Client: The target is a helix-turn-helix type 11 domain-containing protein, with this sequence: MNIVDYIPVGYQNAVTRKQLCILTGLSDRKVRDLIADARRETPIINQQDSKGYYIPDTGSIIDMCALRRYVKQEEHRLKSIGWSLKAARRAAGDE

The starting nanobody is: QVQLQESGGGLVQPGGSLRLSCAASGTPVSENVMGWYRQAPGKERELVASISKDGSTQYAESVEGRFTISRDNVKNTLYLQMNSLKPEDTAMYYCRDIKTGSWGQGTQVTVSS

Computed backbone of the complex, before any changes:
Amino acid sequence: MNIVDYIPVGYQNAVTRKQLCILTGLSDRKVRDLIADARRETPIINQQDSKGYYIPDTGSIIDMCALRRYVKQEEHRLKSIGWSLKAARRAAGDE
Amino acid sequence: QVQLQESGGGLVQPGGSLRLSCAASGTPVSENVMGWYRQAPGKERELVASISKDGSTQYAESVEGRFTISRDNVKNTLYLQMNSLKPEDTAMYYCRDIKTGSWGQGTQVTVSS
């Protein structure tokens, strides 16, 4: 099973997680796990506007702007994790 | 370029049957997740049935047991066999290539006495 085969290219074609469950016959939890794993190799965006998941179309300015926003958000989350980890490592006696 | 063309719709009595066809070009139906959707007047399009690359099929609860999705890889055609039709099945029916998001133009199915 490759969940990417069920995720369309282009924001205008986005599919919801409920639709993915129907298309695949898998549980909501399994679909979420597969998407998380697939994101290691493929950008999969959900704009949190109830339209669902899509793979950005590299020929679309709108999609590429959304991809850049997604990257910025993930970079911020990575920095925030780093700051929290630094404090925890200090408390544990690491540098 | 993916092109999809539906056919086989029409007017049938409740309890009747129809077989819809979707002729595809620009992509093999066997290499894609394909779906049938329908749209009743004033409602959003809804997924009715899908067939995965490995041939696995899924159905909306409202049609399970009555509709059967299939494909003919030689003719590059997707089918929807609709049995035991009800007035609530009245809608425009569309096929879709999930990956590209491509739609056909639709074929009307009307179930009325």

Consultant: All the structures here are computer predictions, and every outcome comes from assessing the modelled interface rather than from measurement.

Client: The first step puts isoleucine in place of the binder's Lys99, numbering sequentially along each chain. What happens?

Consultant: This CDR3 lysine hydrogen-bonds to the backbone of target Val4 and Ile7, rests against Asp5, and pairs its own backbone with Val9. The predicted effect is strongly negative. No reliable pose emerges, probably because isoleucine lacks the long reach and the amino group that backbone carbonyls can bind.

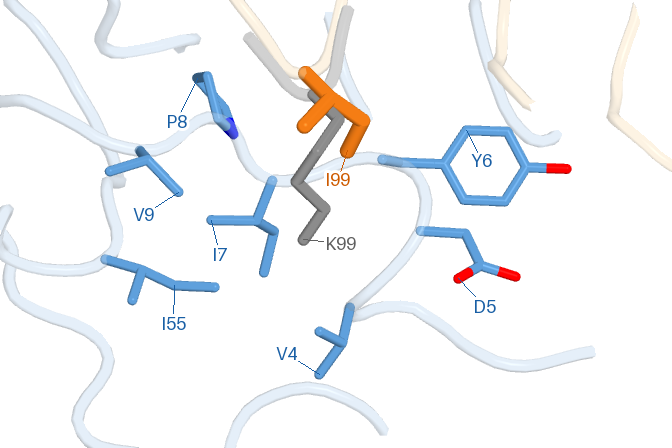
Isoleucine in place of Lys99 near target Val4, Asp5, Ile7 and Val9, with the old side chain gray, the new one orange and target residues blue. Only one of the repeated predictions is pictured each time, with dashes for its possible hydrogen bonds; the text follows the consensus of the predictions, so the two can differ.

Client: What about tryptophan in place of Val33, in the binder's CDR1?

Consultant: Val33 sits against target Asp5 and Tyr6. The edit is predicted to impair binding severely. The nanobody has no convincing placement, which suggests too little room for a double ring.

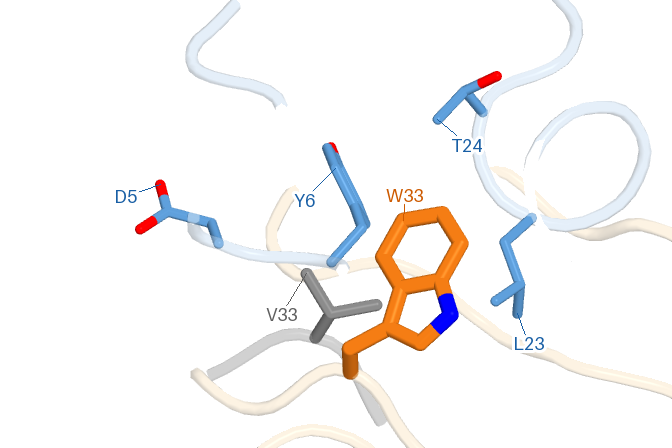
Tryptophan in place of Val33, near target Asp5 and Tyr6.

Client: And phenylalanine in place of Val33, with proline in place of Ile98?

Consultant: Val33 touches target Asp5 and Tyr6, while Ile98 in CDR3 lies against target Tyr6 and Leu23. Predicted affinity is far lower, and the pose is uncertain. The ring could crowd the site or proline could distort the loop; this step cannot separate them.

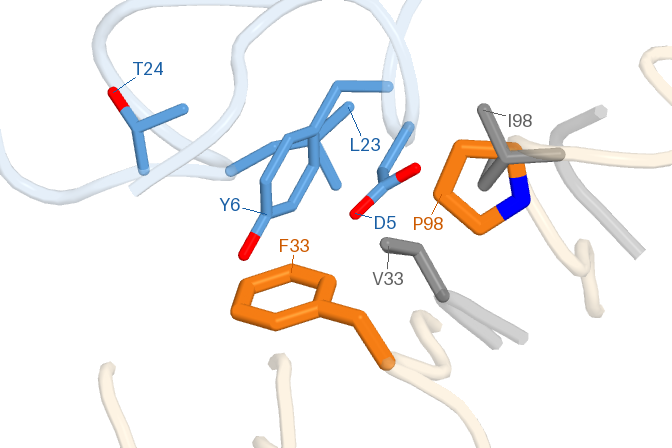
Phenylalanine in place of Val33 and proline in place of Ile98, near target Asp5, Tyr6 and Leu23.

Client: How does histidine in place of Asn32 fare?

Consultant: This CDR1 asparagine has no lasting contact with the target. The predicted effect is positive, and this design becomes the current lead. Histidine makes no steady contact either, so the interface offers no explanation.

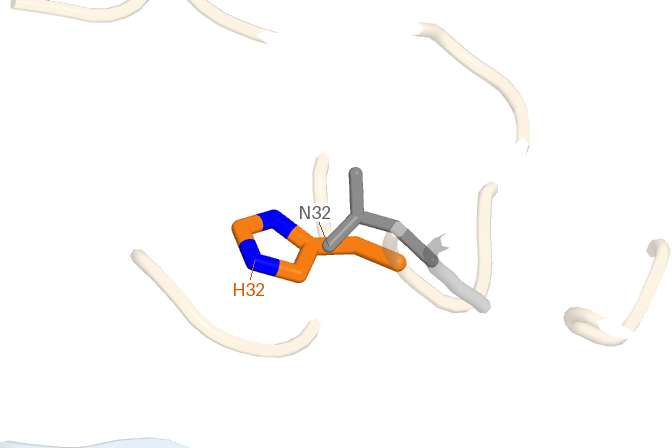
Histidine in place of Asn32, with no target residue close enough to show.

Client: Next come valine in place of Ile98 and phenylalanine in place of Gly101.

Consultant: In CDR3, Ile98 meets target Tyr6 and Leu23, and Gly101 only grazes target Asn13. The pair is predicted to diminish binding sharply. Valine keeps those contacts and phenylalanine settles against Asn13, but the binder's Arg96 and Thr100 lose their hydrogen bonds to Asn13, and its Lys99 slips off target Asp5. The loop may have shifted, though neither edit can be singled out.

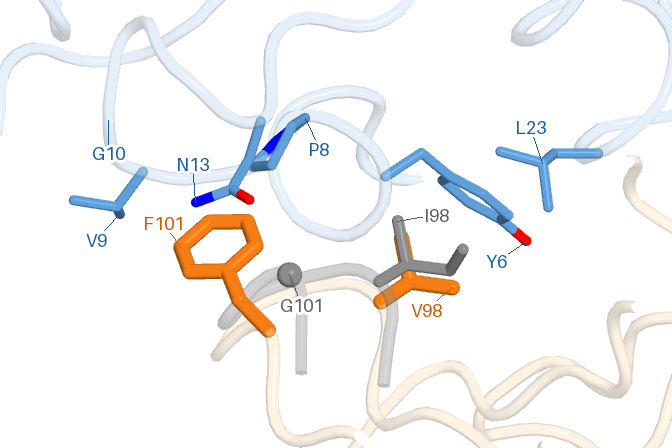
Valine in place of Ile98 and phenylalanine in place of Gly101, near target Tyr6, Asn13 and Leu23.

Client: What does arginine in place of Asp54 do?

Consultant: Asp54, in CDR2, makes no consistent target contact. Predicted affinity is essentially unchanged, so the current lead stays. Arginine finds no partner either, which may be why reversing the charge matters so little.

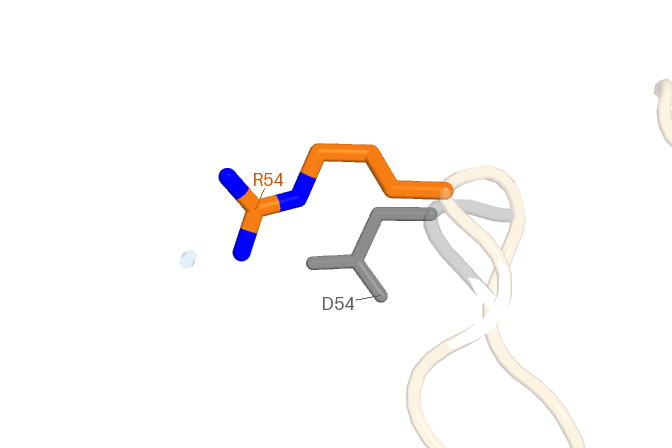
Arginine in place of Asp54, with no target residue within drawing range.

Client: Suppose we put asparagine in place of both Ser52 and Gln58.

Consultant: Both are in CDR2. In the current lead, Ser52 just brushes target Tyr6, and Gln58 lies along target Leu23, Thr24 and Gly25. Together the edits are predicted to boost binding, and both carry forward. Asn52 nestles against Tyr6 and hydrogen-bonds to it, while Asn58 bonds to the Leu23 backbone. The binder's framework also engages target Gln19, through a hydrogen bond from Tyr37 and packing from Leu47, although its Lys99 loses touch with target Asp5. The short amides seem to place their polar groups well, but the credit belongs to the pair.

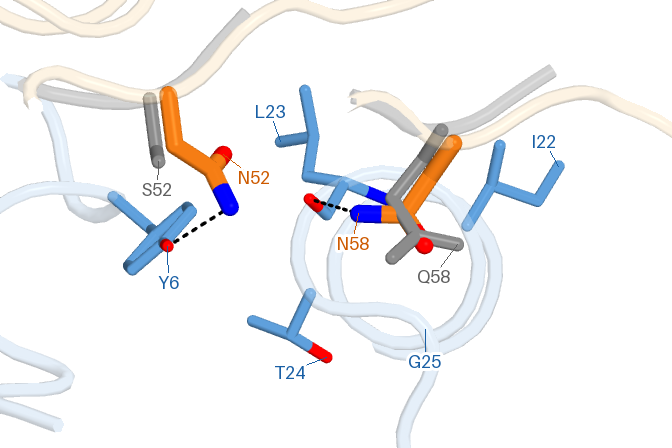
Asparagine in place of Ser52 and Gln58, near target Tyr6, Leu23, Thr24 and Gly25.

Client: Now glutamine in place of Asn52, valine in place of Tyr59 and lysine in place of Gly101?

Consultant: Asn52 bonds to and leans on target Tyr6. Tyr59 in CDR2 and Gly101 in CDR3 only skim target Ile22 and Asn13, respectively. The predicted effect is heavily negative, with no dependable pose. A longer amide might overshoot Tyr6, but any of these edits could be responsible.

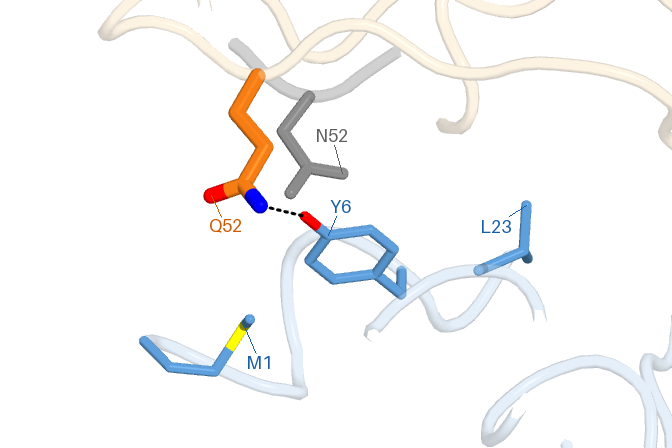
Glutamine in place of Asn52, near target Met1, Tyr6 and Leu23.

Client: What about threonine in place of Ser56?

Consultant: This CDR2 serine has no regular partner on the target. The predicted effect is neutral, and the edit is not kept. Threonine also stays clear, and although the binder's Lys99 regains contact with target Asp5, that apparently counts for little alone.

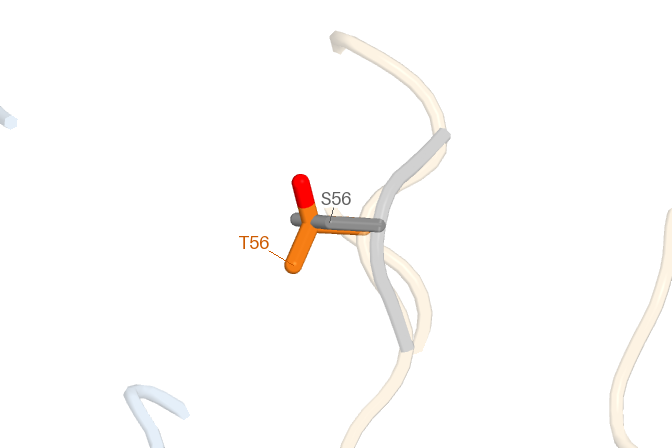
Threonine in place of Ser56, with no target residue near enough to draw.

Client: Take asparagine in place of Ser30, arginine in place of Asp54 and threonine in place of Ser56 together.

Consultant: Neither Ser30 in CDR1 nor the two CDR2 residues touch the target steadily. The combination is predicted to improve binding, and all three edits enter the current lead. Their side chains remain out of steady contact, while packing against target Asp5 passes from the binder's Lys53 to its Lys99. That hardly explains the gain. Arg54 and Thr56 were each neutral alone, so Asn30 or the combination may be what matters.

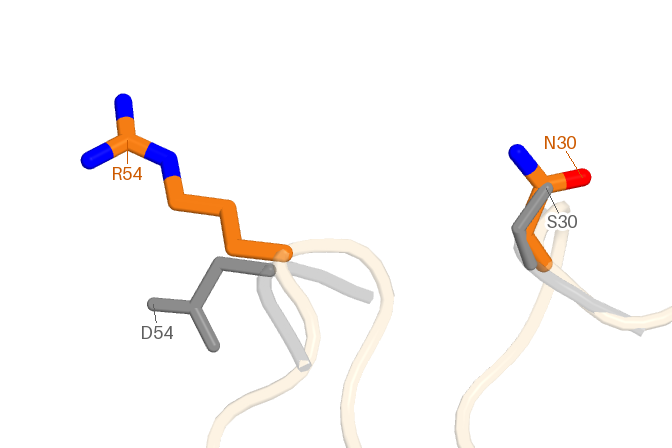
Asparagine in place of Ser30 and arginine in place of Asp54, with no target residue close enough to appear.

Client: And methionine in place of Asn52?

Consultant: Asn52 both packs against target Tyr6 and hydrogen-bonds to it. With methionine, predicted affinity is much lower. The new side chain touches target Tyr6 and Thr24, but the hydrogen bond is gone and the binder's Lys99 leaves target Asp5. Extra nonpolar contact seems a poor substitute for a compact polar partner.

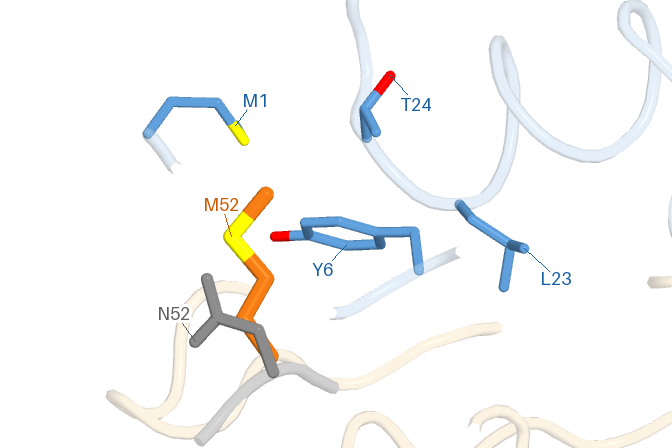
Methionine in place of Asn52, near target Tyr6 and Thr24.

Client: How about histidine in place of Ser50?

Consultant: Ser50, in CDR2, sits against target Leu23 and hydrogen-bonds to its backbone. This edit is predicted to diminish binding greatly. Histidine preserves both interactions, yet the binder's Tyr37 and Leu47 lose hold of target Gln19. The larger ring may prop the framework away from that helix.

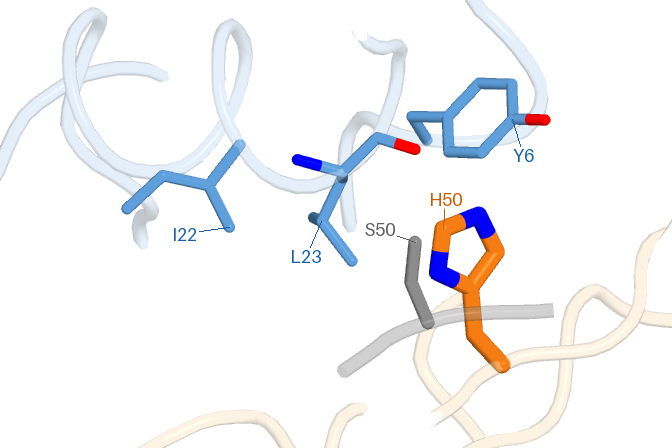
Histidine in place of Ser50, near target Tyr6, Ile22 and Leu23.

Client: What does phenylalanine in place of Val33 do by itself?

Consultant: Val33 still rests on target Asp5 and Tyr6. The predicted effect is very negative, and no trustworthy pose is found. Taken with tryptophan, this points to a space too tight for aromatic rings.

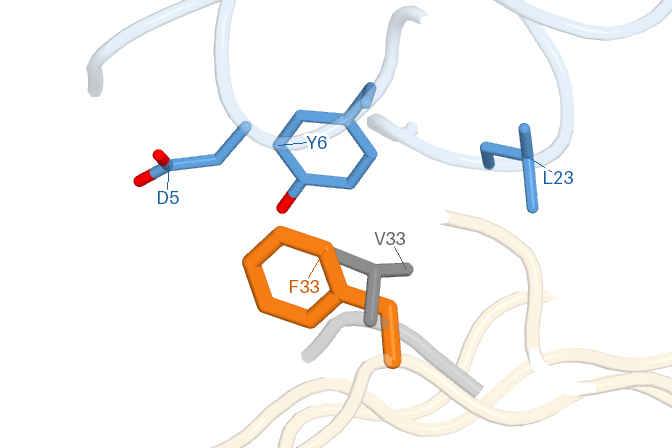
Phenylalanine in place of Val33, near target Asp5, Tyr6 and Leu23.

Client: What if we put glutamine in place of Asn58, restoring the original?

Consultant: In the current lead, Asn58 bonds to the backbone of target Leu23 and Thr24 and touches Gly25. Predicted affinity is lower. Glutamine lies along that stretch and keeps the Thr24 bond, but loses the one to Leu23. The binder's Lys53 regains packing on target Asp5, while its Tyr37 and Leu47 let go of target Gln19. This isolates position 58, and suggests that the shorter amide lets the framework sit closer.

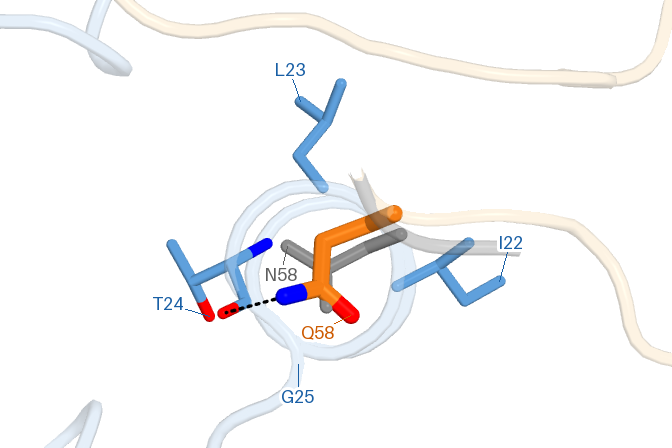
Glutamine in place of Asn58, near target Leu23, Thr24 and Gly25.

Client: Consider leucine in place of Asn52, lysine in place of Asn58 and glutamine in place of Arg96.

Consultant: Each original residue makes hydrogen bonds: Asn52 to target Tyr6, Asn58 to the backbone of target Leu23 and Thr24, and Arg96 in CDR3 to the backbone of target Asn13. The set is predicted to impair binding badly. The complex has no credible arrangement, plausibly because several polar anchors are disturbed at once.

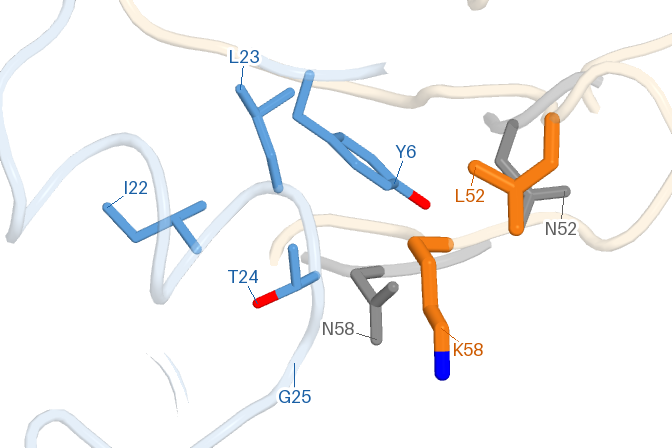
Leucine in place of Asn52 and lysine in place of Asn58, near target Tyr6, Leu23, Thr24 and Gly25.

Client: And tyrosine in place of Lys99, with serine in place of Thr100?

Consultant: Lys99 engages target Val4, Asp5, Ile7 and Val9, and its neighbour Thr100 bonds through its backbone to target Asn13. The predicted effect is negative. Ser100 keeps that bond, and Tyr99 retains the backbone pairing with Val9 and packs against it. The links to Val4, Asp5 and Ile7 vanish, so losing the lysine side chain is the likelier cause, though serine may contribute.

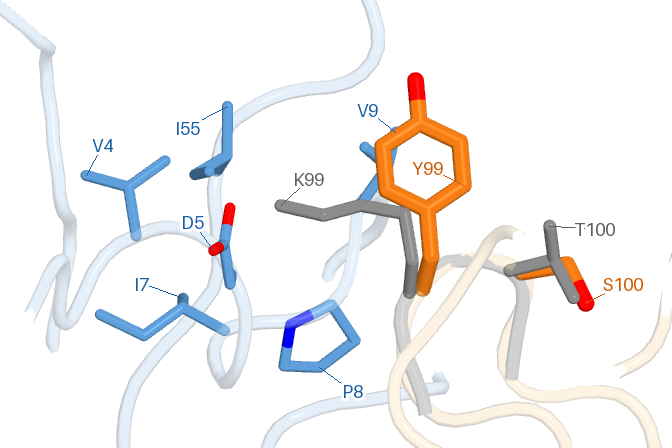
Tyrosine in place of Lys99 and serine in place of Thr100, near target Val4, Asp5, Ile7 and Val9.

Client: What about alanine in place of Val33 and phenylalanine in place of Ile98?

Consultant: Both original residues touch target Tyr6, with Val33 also on target Asp5 and Ile98 on target Leu23. Predicted affinity is drastically lower, and the binding pose is unresolved. Shrinking one while enlarging the other may spoil the fit around Tyr6, but their separate effects are unknown.

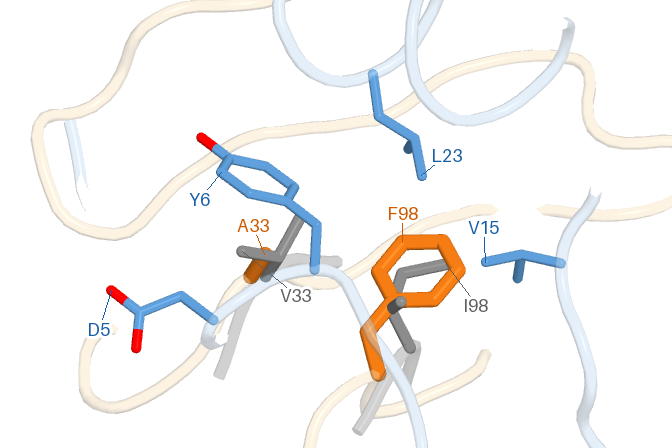
Alanine in place of Val33 and phenylalanine in place of Ile98, near target Asp5, Tyr6 and Leu23.

Client: And phenylalanine in place of Ser50, with leucine in place of Lys99?

Consultant: Ser50 bonds to the backbone of target Leu23, and Lys99 to that of target Val4, Ile7 and Val9. These edits are predicted to diminish binding steeply, leaving no well-defined pose. Either could be enough, since one adds bulk where histidine fared poorly and the other removes the amino group, as isoleucine did.

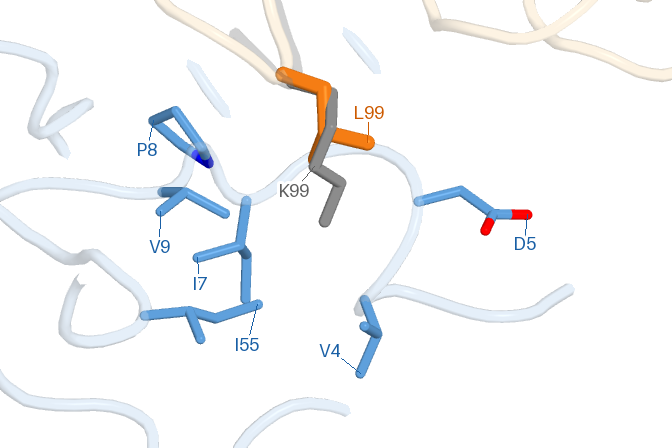
Leucine in place of Lys99, near target Val4, Asp5, Ile7 and Val9.

Client: Which design is best overall?

Consultant: The current lead, carrying Asn30, His32, Asn52, Arg54, Thr56 and Asn58. Its modelled interface is confident, and its predicted affinity is far higher than that of the starting nanobody. Its sequence is: QVQLQESGGGLVQPGGSLRLSCAASGTPVNEHVMGWYRQAPGKERELVASINKRGTTNYAESVEGRFTISRDNVKNTLYLQMNSLKPEDTAMYYCRDIKTGSWGQGTQVTVSS

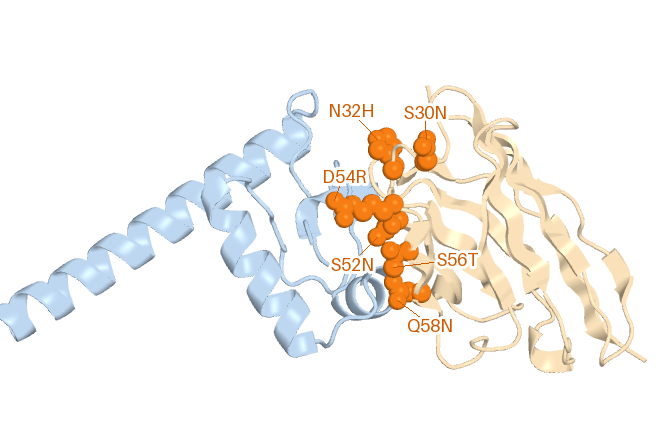
The whole final complex, with the target pale blue, the binder pale orange and the side chains that differ from the start as orange spheres.

Client: So what does this target want from a binder?

Consultant: The predictions favor compact nonpolar packing around target Tyr6 and Leu23, surrounded by hydrogen bonds, many to the target's backbone. The binder's Val33 and Ile98 supply the packing, although Ile98 was only changed alongside other edits. In CDR2, they favor short polar side chains: Ser50 and Asn58 for the backbone around target Leu23, and Asn52 for target Tyr6. Keeping positions 50 and 58 small also appears to let framework Tyr37 and Leu47 reach target Gln19.

They favor the binder's Lys99 for its reach to the backbone of target Val4 and Ile7. The best design also retains a salt bridge from its Lys53 to target Asp5, and bonds from its Arg96 and Thr100 to target Asn13, none tested in isolation. Edits away from the contacts can help, for unclear reasons. The things to avoid, on these predictions, are rings at binder positions 33 and 50, longer side chains at 52 and 58, and hydrophobic replacements for Lys99.